# Design review: a minibinder against an alpha/beta hydrolase

A protein surface that mixes charged side chains with small nonpolar patches poses a problem of balance: a binder must cover the greasy parts while compensating each polar group it takes away from water. The target here is an alpha/beta hydrolase fold-3 domain-containing protein from Gammaproteobacteria, and the design is an 80-residue minibinder.

Target sequence: MPDTQSLEDREYAHSPRRWARDAEGTLAHQAELGRTLREAHPPQRLAYGDADHAWLHLHRPAGDGPLPLMIFLHGGYWKALDATATDFMAKSWLARGWAFASLNYPLAPAATLETLIAESTRGVRYLLERCEALGLSGRVRLGGHSAGAHLALMSCLAPECAKAIEALWLISGVYDLRPLLGTSIAQPLDLDQARARRLSPLCQSLAGLPPLDLIHGEQDPPVFQRQGEALAAQAERDGVPATVTLMPGCDHFDILEHADTAPSRHLL

Starting binder: MTLEEIEAVSQRFIDRLDELVETGASDEQFSRLMNNVFNFAERHPYNRSADAAYAKVKEYAFRNGRPYSVSYDPDAPFDD

Modelled complex:
């Protein structure tokens, strides 16, 4: 069925760098913002497991009292970056009085996608179980960017996580892995048809998930935008409220600097 | 469908958008257009013409605050 032209079209459609104004410049800027934040206001580094990947940065605003929490999972097509890539996002959440956790997870191909999901879930559960000990109120949101949005959603299919998370905040997410089969993007994942189906949110029942805030950039590849629309439609069929927001002028990468301005039924 | 036919249908969605803009279409008419172009692009995934038509209708909806609803329907028509 797939031919050479079809594969090239799928590669282009799923390559956000080819749609962005300056992906590398944007990533470098975000890393600089993160470094500046960490130097001025070092986060607490917590281990949620014994493995070298099993850590997170917990950022806190100044002040007393139990804090609501945003847990966030970075992108990188499951094979790149680490939790320091999204430390910069903490600044706006702290300004709103929220704690912010940038959660690390293992990377393909050293780990399987199933392991990435399991370890992301483990990190989320670690924080949920320790809210009181960490000075957190128990009011928790879970978010992710791109591949991290995939992991955030898949983590929430665990009922104990779903019950404890008040909203999913999903930015430019990947919700169907089947179109990636045969692409260079999927090569580190070693996917087959059966695994791609099992590991795609669009192939799952969404019943029992918290409300979804789905956010895309105007210059995200259309395929990412359509998957968000499809996910929202499926969520509604499964009894899960969903909102889709298109961010003006944003591409796949610079959206992270503006996503906190998107309307959210649960942000404020 | 041939690639040429997909291009023709994609252009019809764009032409229909232009018609609805000119005539001051209801939210119901617009939502039907959006749902139909969404489903067309889903049936012809990664076709550049179908993606372009979908993107243009969605961009209009976003820029003009037009509400819409989409749901997957394998039998959705090629036009509104």
């Amino acid at each position: 069925m797939p031919d050479t032209q079809s594969l090239e079209d799928r590669e282009y459609a799923h390559s956000p760098r080819r749609w962005a104004r300056d992906a590398e410049g944007t990533l470098a800027h975000q890393a600089e913002l993160g470094r500046t934040l960490r130097e001025a206001h070092p986060p607490q580094r917590l281990a949620y497991g014994d493995a070298d990947h099993a850590w997170l940065h917990l950022h806190r605003p100044a002040g007393d009292g139990p804090l609501p929490l945003m847990i966030f999972l970075h992108g990188g097509y499951w094979k790149a970056l680490d939790a320091t890539a999204t430390d910069f996002m903490a600044k706006s959440w702290l300004a709103r009085g929220w704690a912010f956790a940038s959660l690390n997870y293992p990377l393909a191909p050293a780990a399987t996608l199933e392991t990435l999901i399991a370890e992301s879930t483990r990190g989320v559960r670690y924080l949920l179980e320790r809210c009181e000990a960490l000075g957190l109120s128990g009011r928790v949101r879970l978010g992710g960017h791109s591949a991290g949005a995939h992991l955030a959603l898949m983590s929430c299919l665990a009922p104990e996580c779903a019950k404890a998370i008040e909203a999913l905040w999903l930015i430019s997410g990947v919700y169907d892995l089947r179109p990636l089969l045969g692409t260079s993007i999927a090569q580190p994942l070693d996917l087959d048809q059966a695994r791609a189906r099992r590991l795609s949110p669009l192939c799952q029942s969404l019943a029992g998930l918290p409300p979804l805030d789905l956010i895309h950039g105007e210059q995200d590849p259309p395929v990412f935008q359509r998957q968000g629309e499809a996910l929202a439609a499926q969520a509604e069929r499964d009894g899960v409220p969903a909102t889709v927001t298109l961010m003006p002028g944003c591409d796949h990468f610079d959206i992270l600097e503006h996503a906190d301005t998107a309307p959210s039924r649960h942000l404020l | 469908m041939t690639l040429e036919e997909i291009e023709a249908v994609s252009q019809r969605f764009i032409d229909r958008l232009d018609e609805l803009v000119e005539t001051g279409a209801s939210d119901e008419q617009f939502s039907r257009l959006m749902n139909n172009v969404f489903n067309f692009a889903e049936r012809h995934p990664y076709n550049r013409s179908a993606d372009a038509a979908y993107a243009k209708v969605k961009e209009y909806a976003f820029r003009n605050g037009r509400p819409y609803s989409v749901s997957y329907d394998p039998d959705a028509p090629f036009d509104d």

All structures and outcomes are computed predictions, and none is a measurement. Each candidate adds binder mutations to the current lead, beginning with the starting design, which the model cannot place reliably on the target.

## 1. Y68H

For Y68H, the predicted consequence is that binding worsens. The mutation replaces a binder loop tyrosine with a smaller, more polar ring. Neither version has a dependable position on the target, so contacts cannot explain the decline. Y68 stays.

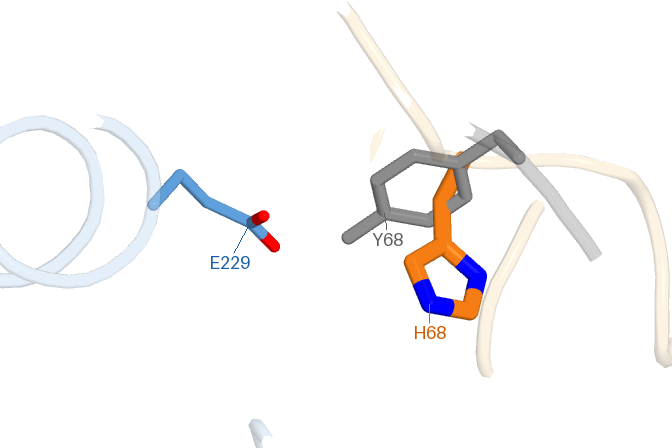
Y68H is shown with target E229, with the old side chain in gray, the new one in orange and the target in blue. Throughout, dashed lines are the polar contacts of just the one model drawn; some don't hold up in repeat predictions, and the text doesn't count them.

## 2. F38Y+D51E

Modelled engagement of the target wanes with F38Y+D51E. The binder gains a hydroxyl on a helix 2 ring and a longer acidic side chain in helix 3. Its placement remains uncertain, and the two effects cannot be separated. Both mutations are dropped.

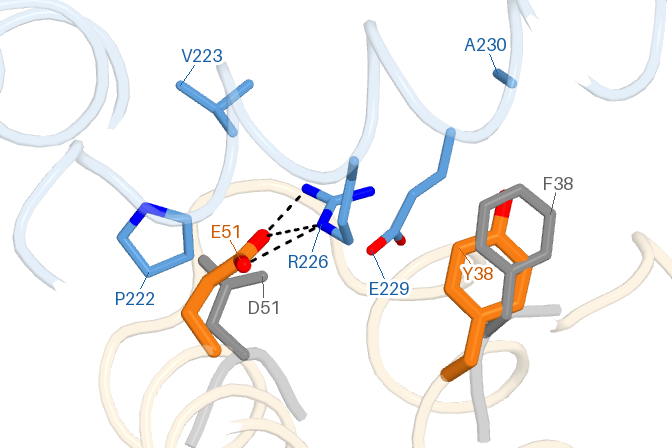
F38Y+D51E is shown with target P222, V223, R226, E229 and A230.

## 3. A41Q

For A41Q, the model expects binding to fall. A methyl group in binder helix 2 becomes a longer, flexible amide, again without a trustworthy complex to interpret. The starting design remains the current lead.

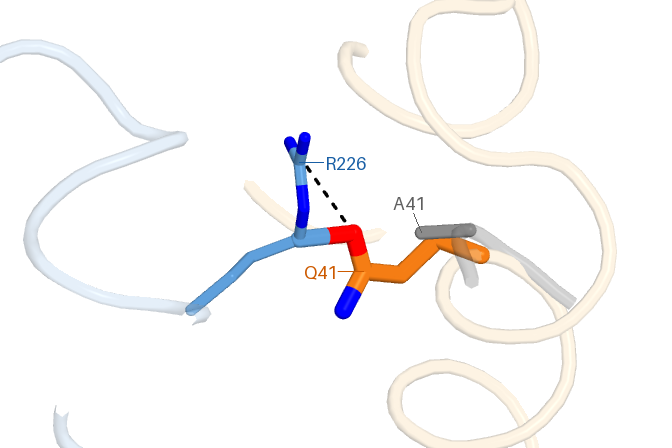
A41Q is shown with target R226.

## 4. E59R+F62W

The prediction for E59R+F62W is greatly improved binding relative to the current lead. With these helix 3 mutations, the binder takes up a well-defined position. Its R59 lies against target E218, and its W62 covers target strand residues V244, T245 and L246.

The charge reversal may remove repulsion from E218, while the broad indole may cover the strand better than phenylalanine does. Either or both could account for the gain, and the pair is carried forward.

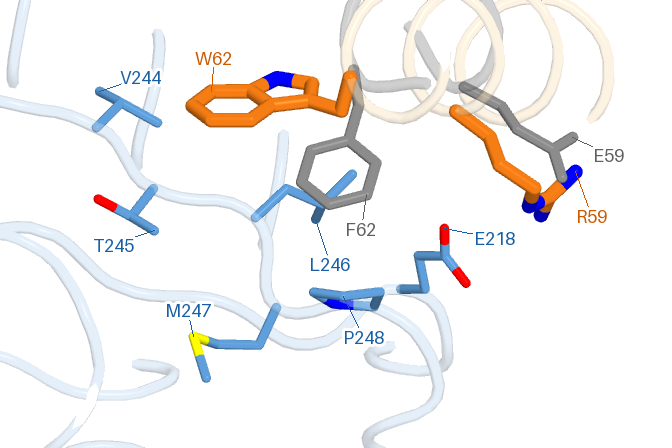
E59R+F62W is shown with target E218 and the stretch from V244 to P248.

## 5. K58R

If K58R is built into this binder, the target is expected to find it a looser partner. Binder K58, in helix 3, forms a salt bridge with target E229 and rests against target L246. Arginine keeps both interactions and hydrogen-bonds to target Q225.

Elsewhere, binder E42 and A55 gain contact with target R226 and P222, respectively, but binder Y46 loses its packing against target D9, A13 and V223. The bulkier guanidinium may shift the binder at that loop's expense. K58 stays.

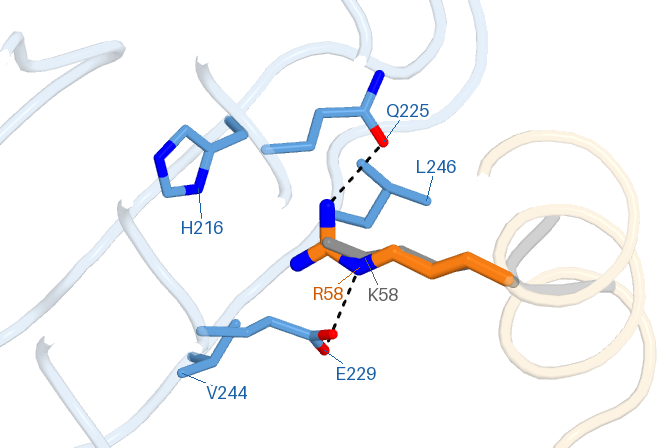
K58R is shown with target H216, Q225, E229, V244 and L246.

## 6. M34Y+R63Y

The computed verdict on M34Y+R63Y is beneficial. In binder helix 2, M34 makes no consistent contact, whereas Y34 lies against target E229 and hydrogen-bonds to it. In helix 3, Y63 replaces the R63 salt bridge to target E218 with a hydrogen bond, and packs against both E218 and target P248.

Binder Y54 and K58 also gain hydrogen bonds to target E229 and H216, respectively, and binder R48 no longer sits near the like charge of target R18. Packing is lost between binder Y46 and target P179, and between binder R59 and target E218. Tyrosine plausibly suits these acidic sites by combining a hydrogen-bond donor with a broad ring, though neither mutation is tested alone. Both join the current lead.

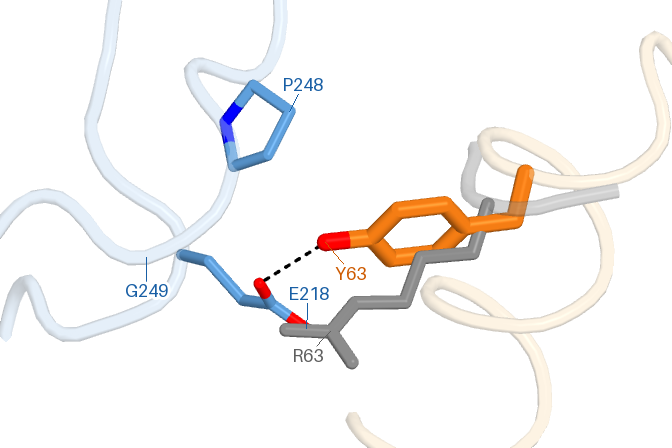
R63Y is shown with target E218, P248 and G249.

## 7. A41W+Y54G

With A41W+Y54G, predicted binding worsens sharply. In the current lead, binder A41 in helix 2 and Y54 in helix 3 both sit against target R226, and Y54 hydrogen-bonds to target E229. The candidate can no longer be placed reliably.

Tryptophan may crowd R226, while glycine removes the ring and its hydroxyl and may destabilize the helix. The damage cannot be assigned to either alone, and both are discarded.

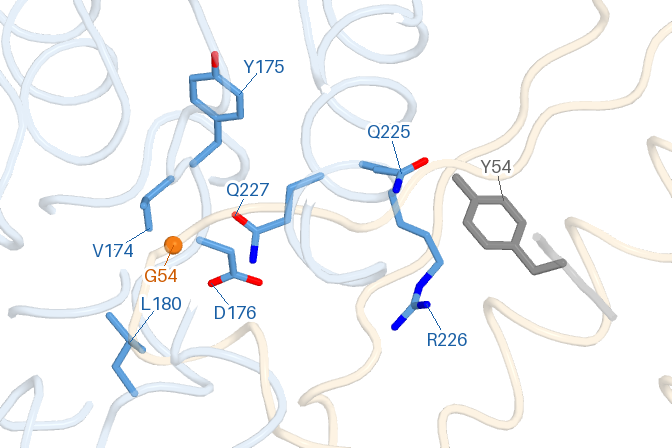
Y54G is shown on the earlier design's pose, with target residues including D176, Q225, R226 and Q227.

## 8. V70M+Y72M

Predicted engagement drops steeply for V70M+Y72M. Both positions lie in the binder's C-terminal loop. M70 contacts target E229, as valine does. M72 keeps the tyrosine's contact with target A230 but loses its packing against target L202 and a backbone hydrogen bond with target R237.

New packing of binder Y46 on target P179 and binder Y54 on target E229 does not compensate. The losses suggest that the rigid ring helps seat the loop, although V70M may also contribute. Neither is kept.

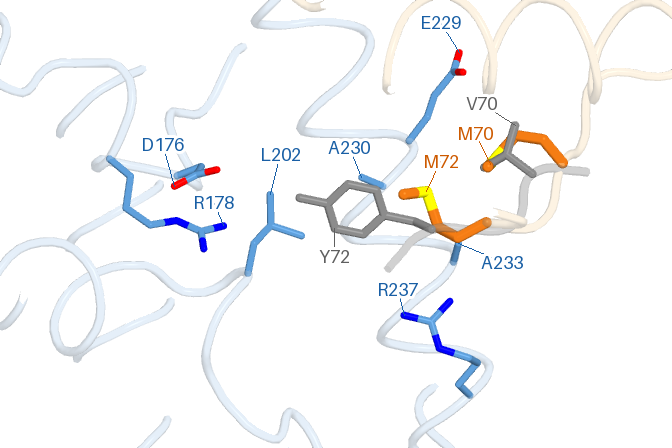
V70M+Y72M is shown with target residues including L202, E229, A230 and R237.

## 9. Y68L

The model expects binding to fall a long way with Y68L. Binder loop residue Y68 only grazes target E229 and V244, and leucine retains just the glancing contact with E229. Binder Y34 also stops packing against E229.

These modest changes do not explain so large a loss. Histidine also fares worse here, so tyrosine may help shape the loop. Y68 stays.

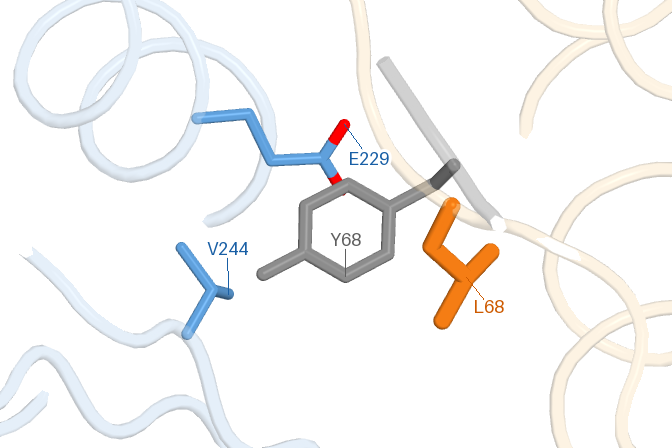
Y68L is shown with target E229 and V244.

## 10. V70K+D75P

The prediction for V70K+D75P is much weaker binding than the current lead's. In the binder's terminal loop, V70 rests on target E229, whereas lysine only brushes E229 and target A233, forming no salt bridge despite its charge. Proline removes the salt bridge between binder D75 and target R197 and makes no lasting contact of its own.

Binder Y34 and W62 lose packing against target E229 and V244, respectively, while binder Y46 gains target P179. Poorer packing, the missing ion pair and a constrained backbone could each matter. Both mutations are dropped.

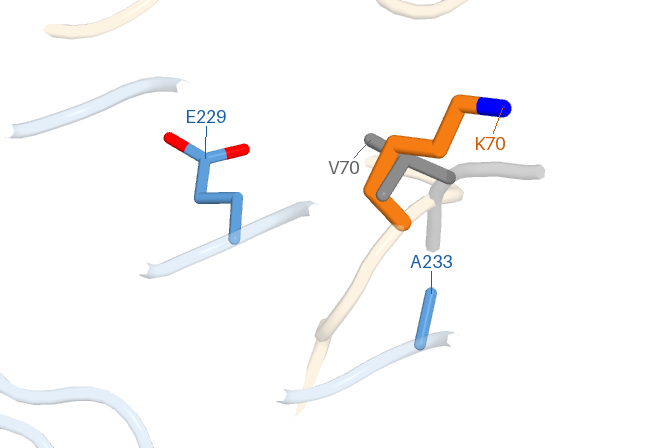
V70K is shown with target E229 and A233.

## 11. D51N

With D51N, the target is expected to find the binder a tighter partner. Binder D51, in helix 3, sits against target P222 and forms a salt bridge with target R226. Asparagine preserves the packing and hydrogen-bonds to R226 instead.

A neutral amide may cost less to remove from water beside the proline while still offering the arginine an acceptor. N51 is carried forward.

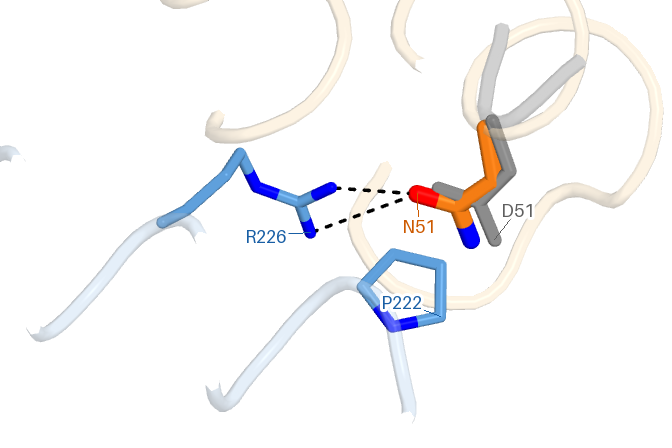
D51N is shown with target P222 and R226.

## 12. L3Y

The computed verdict on L3Y is that it makes little difference. Neither leucine nor tyrosine at this position in binder helix 1 keeps contact with the target, which fits the neutral result. The current lead retains L3.

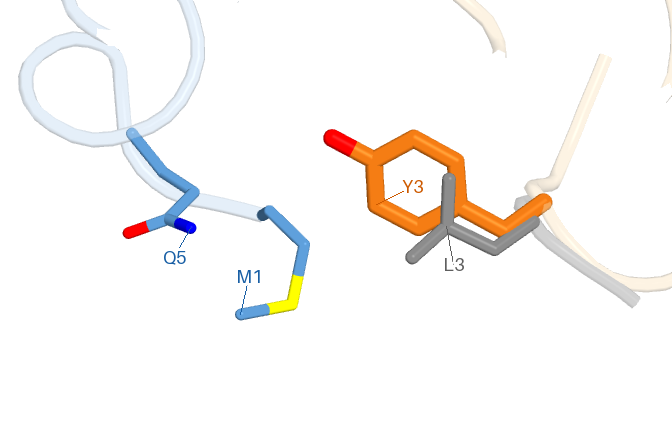
L3Y is shown with target M1 and Q5.

## 13. K58T

For K58T, the predicted consequence is far worse binding. In the current lead, binder K58 hydrogen-bonds to target H216 and Q225, pairs with the charge of target E229 and lies against target L246. Threonine scarcely reaches E229 and loses the rest.

Binder Y46 gains a backbone hydrogen bond with target Q5 and packing against target V223, and binder W62 gains a hydrogen bond to the backbone of target L246, but these do not compensate. Since arginine also fares worse, the site appears to favor lysine's combination of reach, charge and a compact tip. K58 stays.

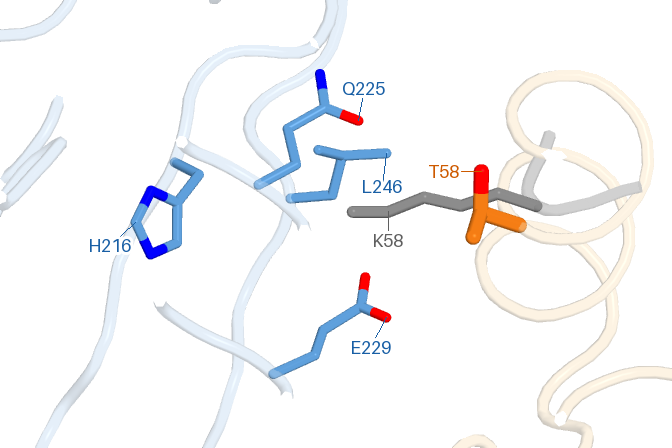
K58T is shown with target H216, Q225, E229 and L246.

## 14. A55L

Modelled engagement strengthens with A55L. Binder A55, in helix 3, has no persistent contact, while leucine reaches target P222. The larger hydrocarbon side chain probably fills space beside the nonpolar proline ring. L55 is kept.

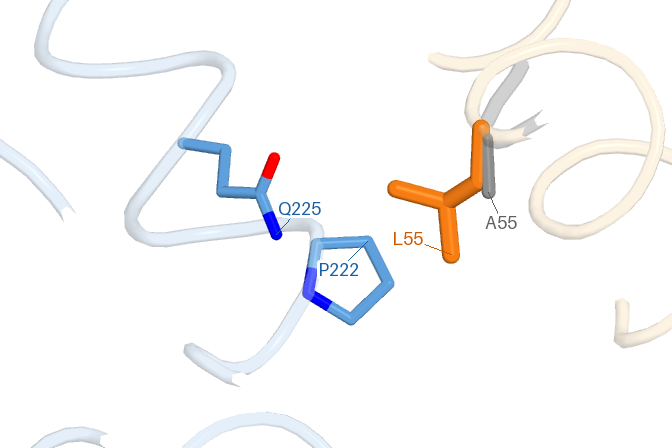
A55L is shown with target P222 and Q225.

## The resulting design

The best design carries M34Y+D51N+A55L+E59R+F62W+R63Y. It is predicted to bind far better than the start, with a confidently modelled interface.

Final binder: MTLEEIEAVSQRFIDRLDELVETGASDEQFSRLYNNVFNFAERHPYNRSANAAYLKVKRYAWYNGRPYSVSYDPDAPFDD

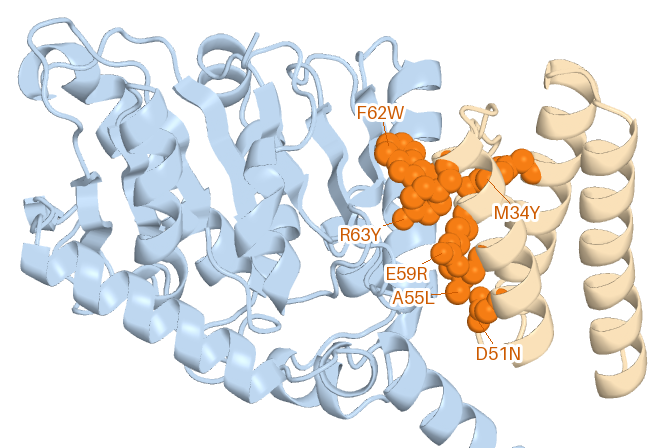
The whole complex is shown with the target in pale blue, the binder in pale orange and side chains that differ from the start as orange spheres.

## What this target wants from a binder

The predictions favor an interface centered on binder helix 3, with lysine at 58 reaching target H216, Q225 and E229. Beside target P222, they favor a neutral amide at binder position 51 and leucine at 55. Binder W62 covers target T245 and L246, while binder R59 and Y63 meet target E218 with a salt bridge and a hydrogen bond, respectively. From helix 2, binder Y34 hydrogen-bonds to target E229. The support for W62, R59, Y63 and Y34 comes only from paired mutations.

The best model also surrounds target R226 with binder F38, A41, E42 and Y54. In the binder's terminal loop, the predictions favor keeping Y68, which hydrogen-bonds to the target V244 backbone in the final complex, along with nonpolar V70, aromatic Y72 and acidic D75 opposite target R197.

They disfavor shortening or enlarging binder K58 and replacing Y68 with histidine or leucine. Added bulk at 41 also looks risky, as do glycine at 54 and changes at 70, 72 and 75, although the last four are tested only in pairs. Opposite charges alone do not ensure better predicted binding here: a neutral side chain that both packs and hydrogen-bonds can do better than a salt bridge.